User: The target is an SRPBCC domain-containing protein from Bacteroidota.

Target sequence: MKEQYELEFVLPVSPKLLYQLISTEEGLSKWFADRVNIQKDNLTFVWSKENFEAKILAQKECKFFKYAWLEDIESNNNYFVEFSISSNQNDNSTILKITDFTDPHERNENIMLWNSNIDQLKRAMGING

Starting nanobody, numbered sequentially: QVQLQESGGGLVQAGGSLRLSCAASGSISSRMLMGWYRQAPGKEREFVAGILGNGGTAYADSVKGRFTISRDNDTVYLQMNSLKPEDTAVYYCAAKVMIPGRSSGSVKYWGQGTQVTVSS

In silico complex, binder last:
Amino acid sequence: MKEQYELEFVLPVSPKLLYQLISTEEGLSKWFADRVNIQKDNLTFVWSKENFEAKILAQKECKFFKYAWLEDIESNNNYFVEFSISSNQNDNSTILKITDFTDPHERNENIMLWNSNIDQLKRAMGING
Amino acid sequence: QVQLQESGGGLVQAGGSLRLSCAASGSISSRMLMGWYRQAPGKEREFVAGILGNGGTAYADSVKGRFTISRDNDTVYLQMNSLKPEDTAVYYCAAKVMIPGRSSGSVKYWGQGTQVTVSS
């Protein structure tokens, strides 16, 4: 049984730029996957020449992008990944919140993977990772 | 395919140190997490430490601050300091593909294991 967890990252970029990087084929291909294909609500992510299928569950410009792996949907599980964007009121920085699900035994591995992917996102933005 | 070979295990007194090595033969993807799992008698195999091709690292809470994982090409090292009797286990080198936001896949390659025994 997977448990929900959240990570937060403060990024010195606009919500518009961040949204483009988390919600589009071109954007996601710069940091998240080797290649991404989006057709309506169908997502295909390519890692190491393998395809991984997902469905877009919901999105709102500059606010969030939420998807679920097709494998989880077909197994009748309610697991998802959500990228959400907010602003820090004190300094106008942008906050990326990631919501995900993990087996408890793999929590630290999954956190390490997200940190590694956020370093790639920072490089795609031209920020030191 | 990929073969993993561990070395460096042995018997050490509590408070001591050991360095484990894992040599990989074959092609290792940059998306592949290489790392260490351990299994004590009567317990399930548990994650110890892992490293990605781009340098990201993760540690189990029970070893954080005492163990350090590092990588030199296709060889992964685990420096184990301040060893405790509860660290006694067979340590396995492993490689698996990690996909963000998806459950980790099965470990794709396992080593044979190397025994670490920490005496009090």

Expert: Every structure and effect described here comes from computation rather than measurement.

User: Claim: changing the binder's alanine 58 to tyrosine, proline 100 to phenylalanine and arginine 102 to phenylalanine leaves binding about equal. True or false?

Expert: False; predicted binding is far worse, with no reliable pose. In the starting design, CDR2's Ala58 touches target Met112. In CDR3, Pro100 nestles among target Phe32, Trp47, Leu113, Trp114 and Asn117, while Arg102 pairs with Glu71. Bulky rings may crowd these sites, but no single substitution can be blamed.

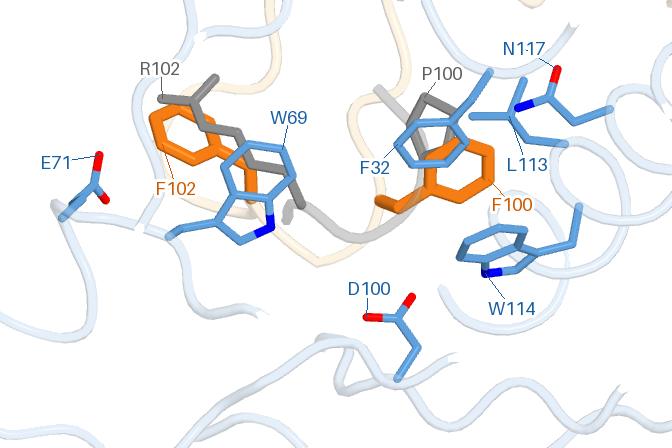
Proline 100 and arginine 102 to phenylalanine near target Phe32, Trp69 and Glu71, with old side chains gray, new ones orange and target residues blue. Dashes in these pictures mark polar contacts in a single prediction; the text counts only contacts that most of the models share.

User: Do asparagine 54 to tyrosine, proline 100 to isoleucine and glycine 101 to tryptophan help or hurt?

Expert: They hurt, by prediction, and the placement becomes uncertain. Originally, Asn54 hydrogen-bonds to target Ser116, and Gly101's backbone to target Trp69. Replacing both proline and glycine may distort CDR3.

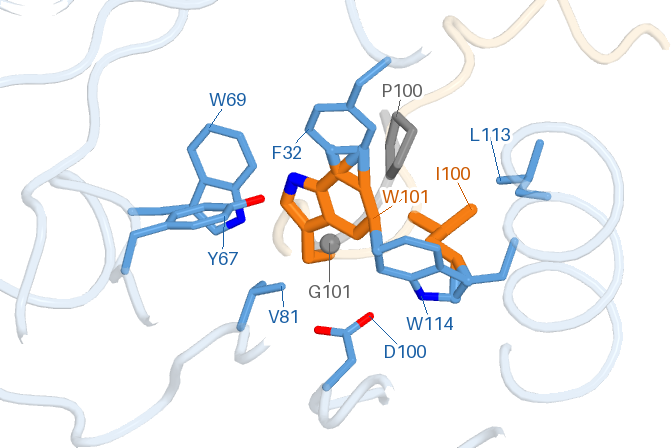
Glycine 101 to tryptophan and proline 100 to isoleucine, near target Phe32, Trp69 and Trp114.

User: What happens with serine 29 to arginine, leucine 33 to histidine and leucine 52 to phenylalanine?

Expert: Predicted binding deteriorates sharply, leaving no trustworthy pose. CDR1's Ser29 normally hydrogen-bonds to target Ser48, and both leucines rest on the target helix at Met112. Rigid rings may fit there less well.

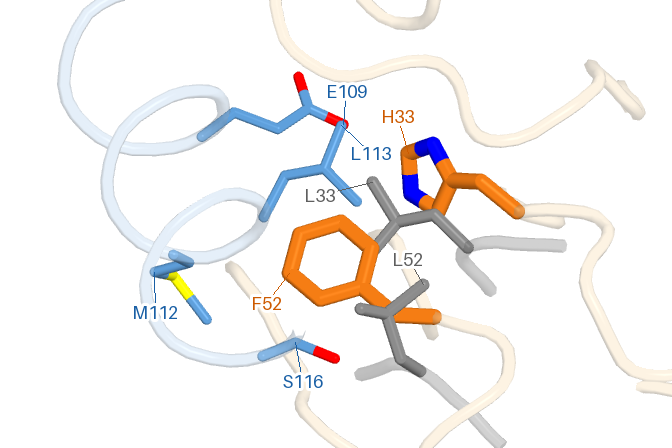
Leucine 52 to phenylalanine and leucine 33 to histidine, near target Glu109 and Met112.

User: Quick check on asparagine 54 to leucine with lysine 96 to asparagine: gain, loss or wash?

Expert: A predicted loss, without a dependable structure. Leucine's side chain cannot keep the hydrogen bond to target Ser116, and neutral asparagine cannot replace Lys96's salt bridges to target Glu106 and Glu109. Either could matter.

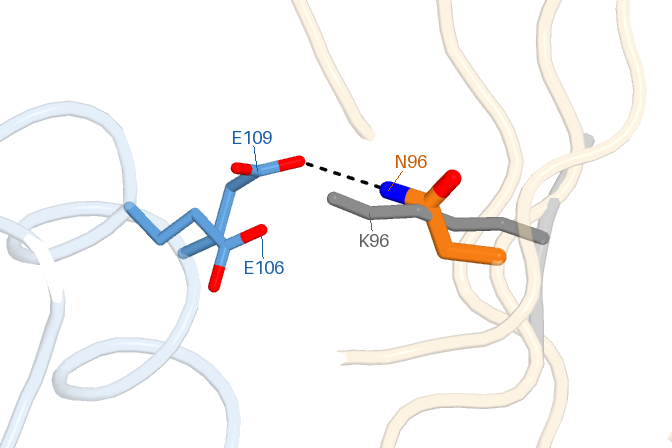
Lysine 96 to asparagine, near target Glu106 and Glu109.

User: With leucine 52 to tyrosine, tyrosine 59 to histidine and glycine 101 to glutamine, would the binder hold more firmly?

Expert: No, far less firmly in the prediction, which settles on no pose. Tyr59 and Gly101 bond through their backbones, to target Asn108 and Trp69, so new side chains might disturb those bonds indirectly. Tyrosine at 52 may also crowd target Met112.

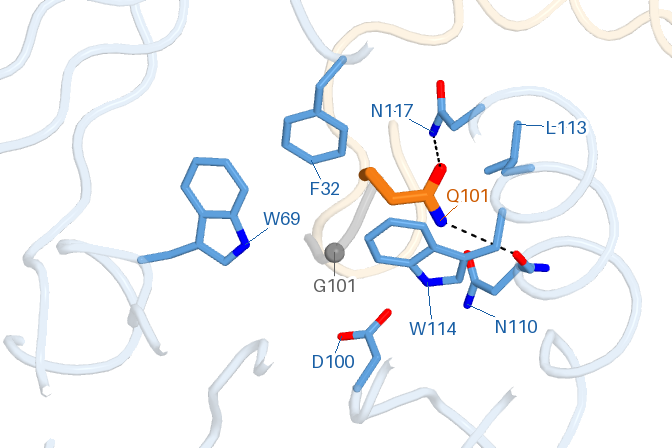
Glycine 101 to glutamine, near target Trp69, Asp100 and Trp114.

User: True or false: arginine 31 to histidine with serine 104 to histidine favors binding.

Expert: False; the pair is predicted to disfavor it, and the new contacts are uncertain. Arg31 forms a salt bridge with target Asp34 and lies against Trp47, while Ser104 hydrogen-bonds to target Glu106. Shorter and mostly uncharged, histidine probably replaces arginine poorly.

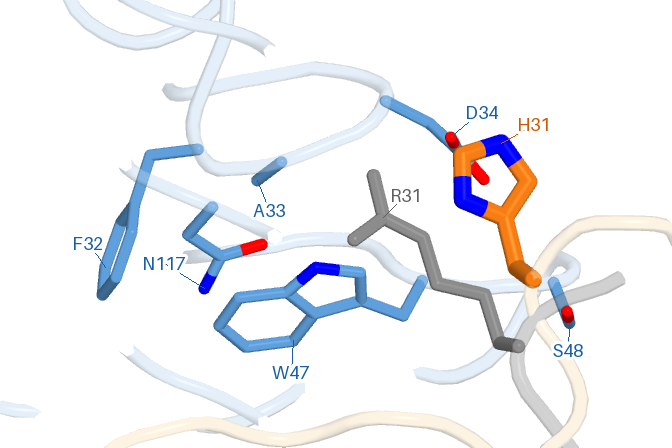
Arginine 31 to histidine, near target Asp34 and Trp47.

User: Claim: changing leucines 33 and 52 to isoleucine leaves binding about equal. True or false?

Expert: False; predicted binding is worse. Ile33 keeps target Glu109 and Met112, and Ile52 adds Leu113 and Ser116 to its Met112 contact. However, binder Tyr59 and Asp61 lose their hydrogen bonds to target Asn108. Branching nearer the backbone may nudge the binder along the helix.

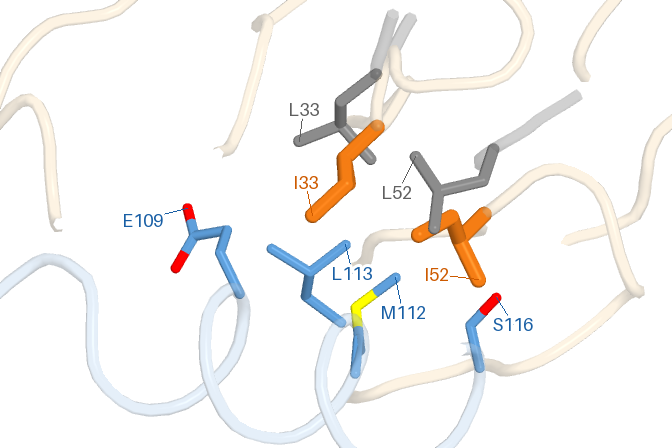
Leucines 52 and 33 to isoleucine, near target Glu109, Met112 and Leu113.

User: Do alanine 58 to methionine and arginine 102 to isoleucine help or hurt?

Expert: They probably hurt predicted binding. Met58 reaches target Glu109 as well as Met112, but Ile102 keeps only target Trp69, giving up Phe52 and the Glu71 salt bridge. Binder Tyr59 also loses its bond to Asn108. New hydrogen bonds from binder Arg31 to the target backbone apparently do not compensate.

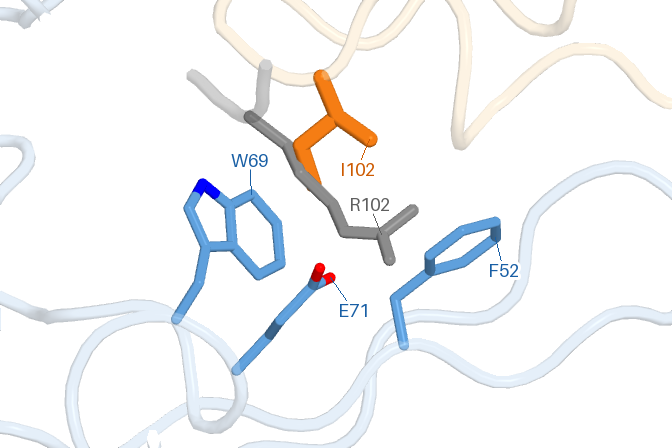
Arginine 102 to isoleucine, near target Phe52, Trp69 and Glu71.

User: What happens with glycine 101 to tyrosine alone?

Expert: Predicted binding deteriorates sharply, and no credible pose remains. Glycine puts its backbone against target Trp69, perhaps leaving no room for a side chain, or adopting a bend other residues resist. That also fits the earlier variants with tryptophan or glutamine here.

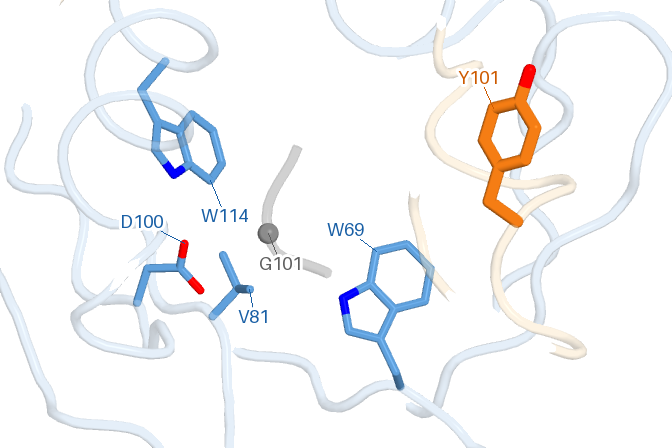
Glycine 101 to tyrosine, laid onto the earlier design's pose, near target Trp69, Val81 and Trp114.

User: Asparagine 54 to aspartate with methionine 98 to leucine: gain, loss or wash?

Expert: A predicted wash, so the starting design stays. Asp54 preserves the hydrogen bond to target Ser116. In CDR3, the shorter Leu98 still touches target Leu113 but no longer Glu109.

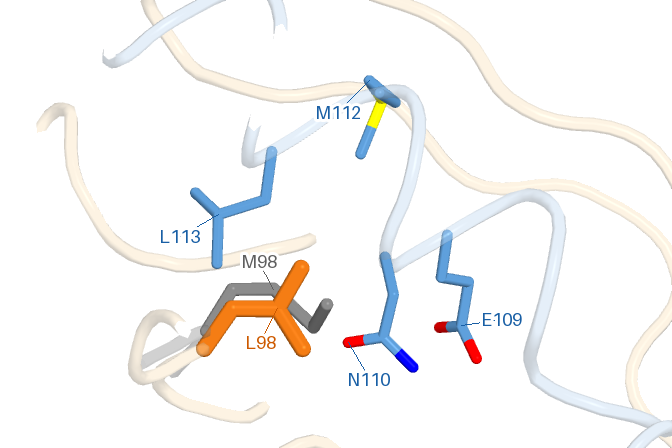
Methionine 98 to leucine, near target Glu109 and Leu113.

User: With only asparagine 54 to aspartate, would the binder hold more firmly?

Expert: Yes, more firmly by prediction, making this the best design so far. The contacts hardly explain it: Asp54 loses the Ser116 bond and has no consistent partner, although binder Met98 gains a backbone hydrogen bond to target Asn117. The comparison suggests that Leu98 cancels the benefit in the previous variant.

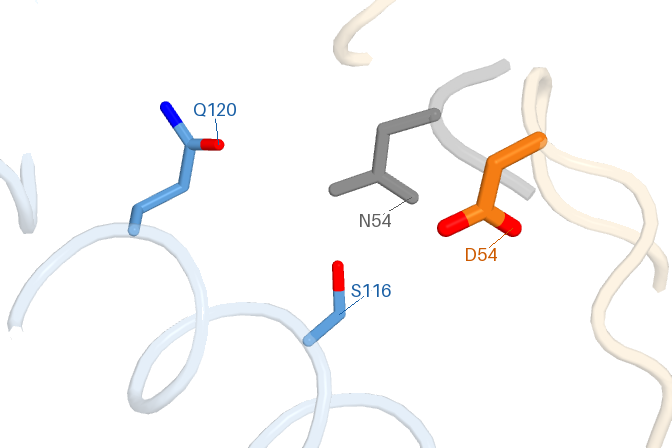
Asparagine 54 to aspartate, near target Ser116 and Gln120.

User: True or false: relative to that design, glycine 56 to proline favors binding.

Expert: False; it is predicted to disfavor binding. Proline rests on target Met112, which glycine only grazes, but binder Leu33 loses target Leu113 and the Met98 bond to Asn117 disappears. Proline's constrained backbone may reshape CDR2.

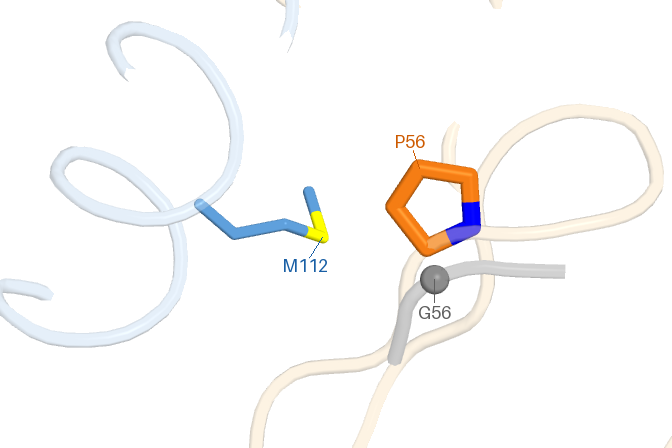
Glycine 56 to proline, beside target Met112.

User: Claim: arginine 31 to asparagine with serine 106 to isoleucine leaves binding about equal. True or false?

Expert: False; predicted binding is worse. Arg31 here brushes a broad target patch including Asp34 and Trp47, whereas Asn31 skims only Trp47 and Ser48. Binder position 106 makes no lasting contact either way. Asp54 regains target Ser116, but binder Met98, Gly101 and Lys108 each lose a hydrogen bond. Arginine's reach may help seat the loops.

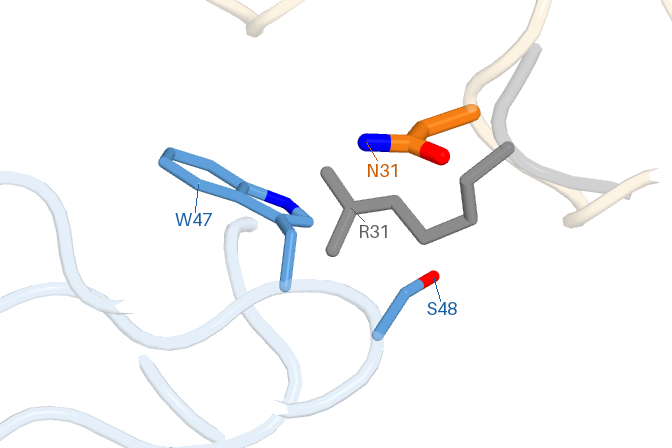
Arginine 31 to asparagine, with the old binder laid onto the new pose, near target Trp47 and Ser48.

User: Do glycine 56 to asparagine and serine 104 to tyrosine help or hurt?

Expert: They help, by prediction, and this becomes the best design so far. Asn56 settles against target Ser116, and Tyr104 lies on target Glu71, where serine only grazed Glu106. The pose shifts: binder Leu52 gains target Leu113, while Leu33, Lys96 and Val97 each lose a contact. Asp54 bonds to Ser116 but nears the like-charged target Asp119. The added surface plausibly outweighs these costs.

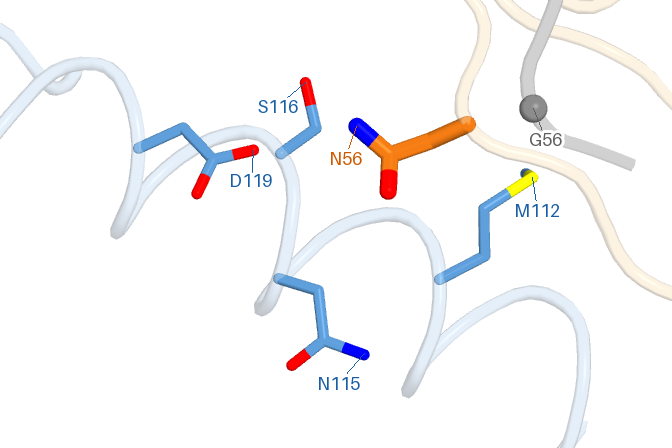
Glycine 56 to asparagine, near target Met112, Ser116 and Asp119.

User: What happens with serine 29 to aspartate, arginine 102 to tyrosine and glycine 105 to threonine?

Expert: Predicted binding improves, and all three carry forward. Asp29 turns a faint contact with target Ser48 into a hydrogen bond. Tyr102 keeps target Phe52 and Trp69 and trades the Glu71 salt bridge for a hydrogen bond, so its ring and hydroxyl seem to suit this mixed patch. Thr105 has no stable partner. Binder Pro100 gains target Trp114 and Tyr104 gains Asp72, though Lys96 loses its Glu109 salt bridge. The credit cannot be divided.

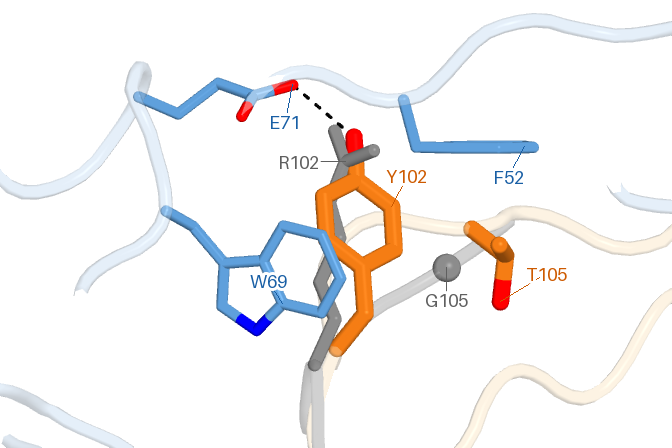
Arginine 102 to tyrosine and glycine 105 to threonine, with target Phe52, Trp69 and Glu71.

User: Isoleucine 99 to valine: gain, loss or wash?

Expert: A predicted wash, so isoleucine stays. Both touch target Trp47, Phe52 and Trp69, suggesting that this aromatic cluster accepts a branched hydrophobic residue with one carbon fewer.

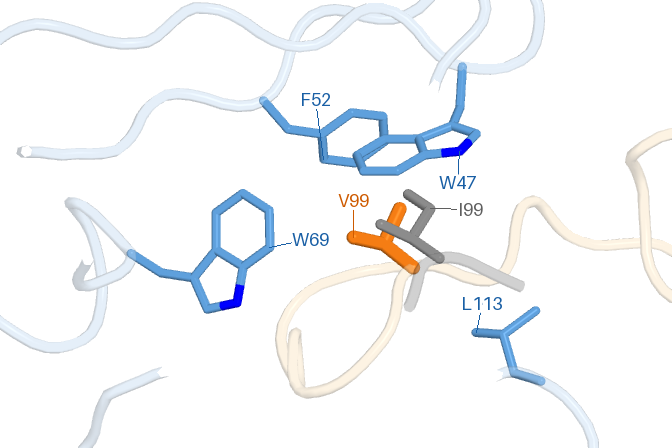
Isoleucine 99 to valine, near target Trp47, Phe52 and Trp69.

User: With asparagine 56 to tyrosine and valine 97 to leucine, would the binder hold more firmly?

Expert: Yes, more firmly by prediction, and both are kept. Tyr56 extends asparagine's contacts with target Met112 and Ser116 to Asn115 and Asp119, hydrogen-bonding to the latter. Leu97 reaches target Ser48, where valine has no regular partner. Binder Leu52 lets go of Leu113, but the longer side chains together appear to cover more of the target.

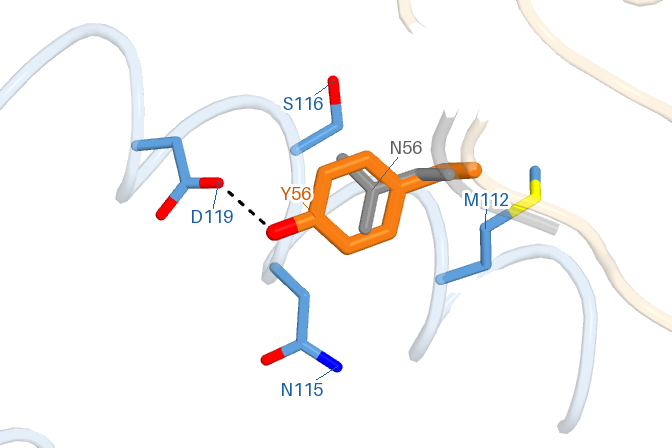
Asparagine 56 to tyrosine, near target Met112, Asn115, Ser116 and Asp119.

User: Which design is best overall?

Expert: That last variant, which has a confidently modelled interface and is predicted to bind far better than the start. It carries Asp29, Asp54, Tyr56, Leu97, Tyr102, Tyr104 and Thr105.

Final sequence: QVQLQESGGGLVQAGGSLRLSCAASGSIDSRMLMGWYRQAPGKEREFVAGILGDGYTAYADSVKGRFTISRDNDTVYLQMNSLKPEDTAVYYCAAKLMIPGYSYTSVKYWGQGTQVTVSS

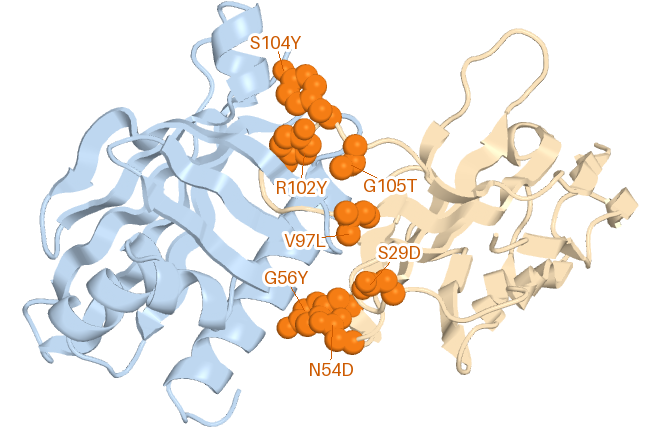
The final complex, with the target pale blue, the binder pale orange and side chains that differ from the start as orange spheres.

User: What does this target want from a binder?

Expert: The predictions favor a compact CDR3 tip against the target's aromatic residues: isoleucine or valine at 99, proline at 100 and glycine at 101. Beside it, tyrosines at 102 and 104 combine packing with hydrogen bonds to target Glu71 and Asp72.

Along the target helix, they favor binder leucines at 33 and 52 and alanine at 58 around Met112, methionine at 98 on Leu113, aspartate at 54 by Ser116, and tyrosine at 56 reaching Asp119. Binder Tyr59 and Asp61 bond to target Asn108, Arg31 and Lys96 pair with target Asp34 and Glu106, and Asp29 and Leu97 meet target Ser48.

They disfavor proline at 56 and a large side chain at 101. Variants with rings or isoleucine at 33 and 52, or replacing Arg31, Lys96 or Pro100, also fare worse. Those substitutions come in groups, as do all the kept ones except Asp54, so their individual effects remain uncertain.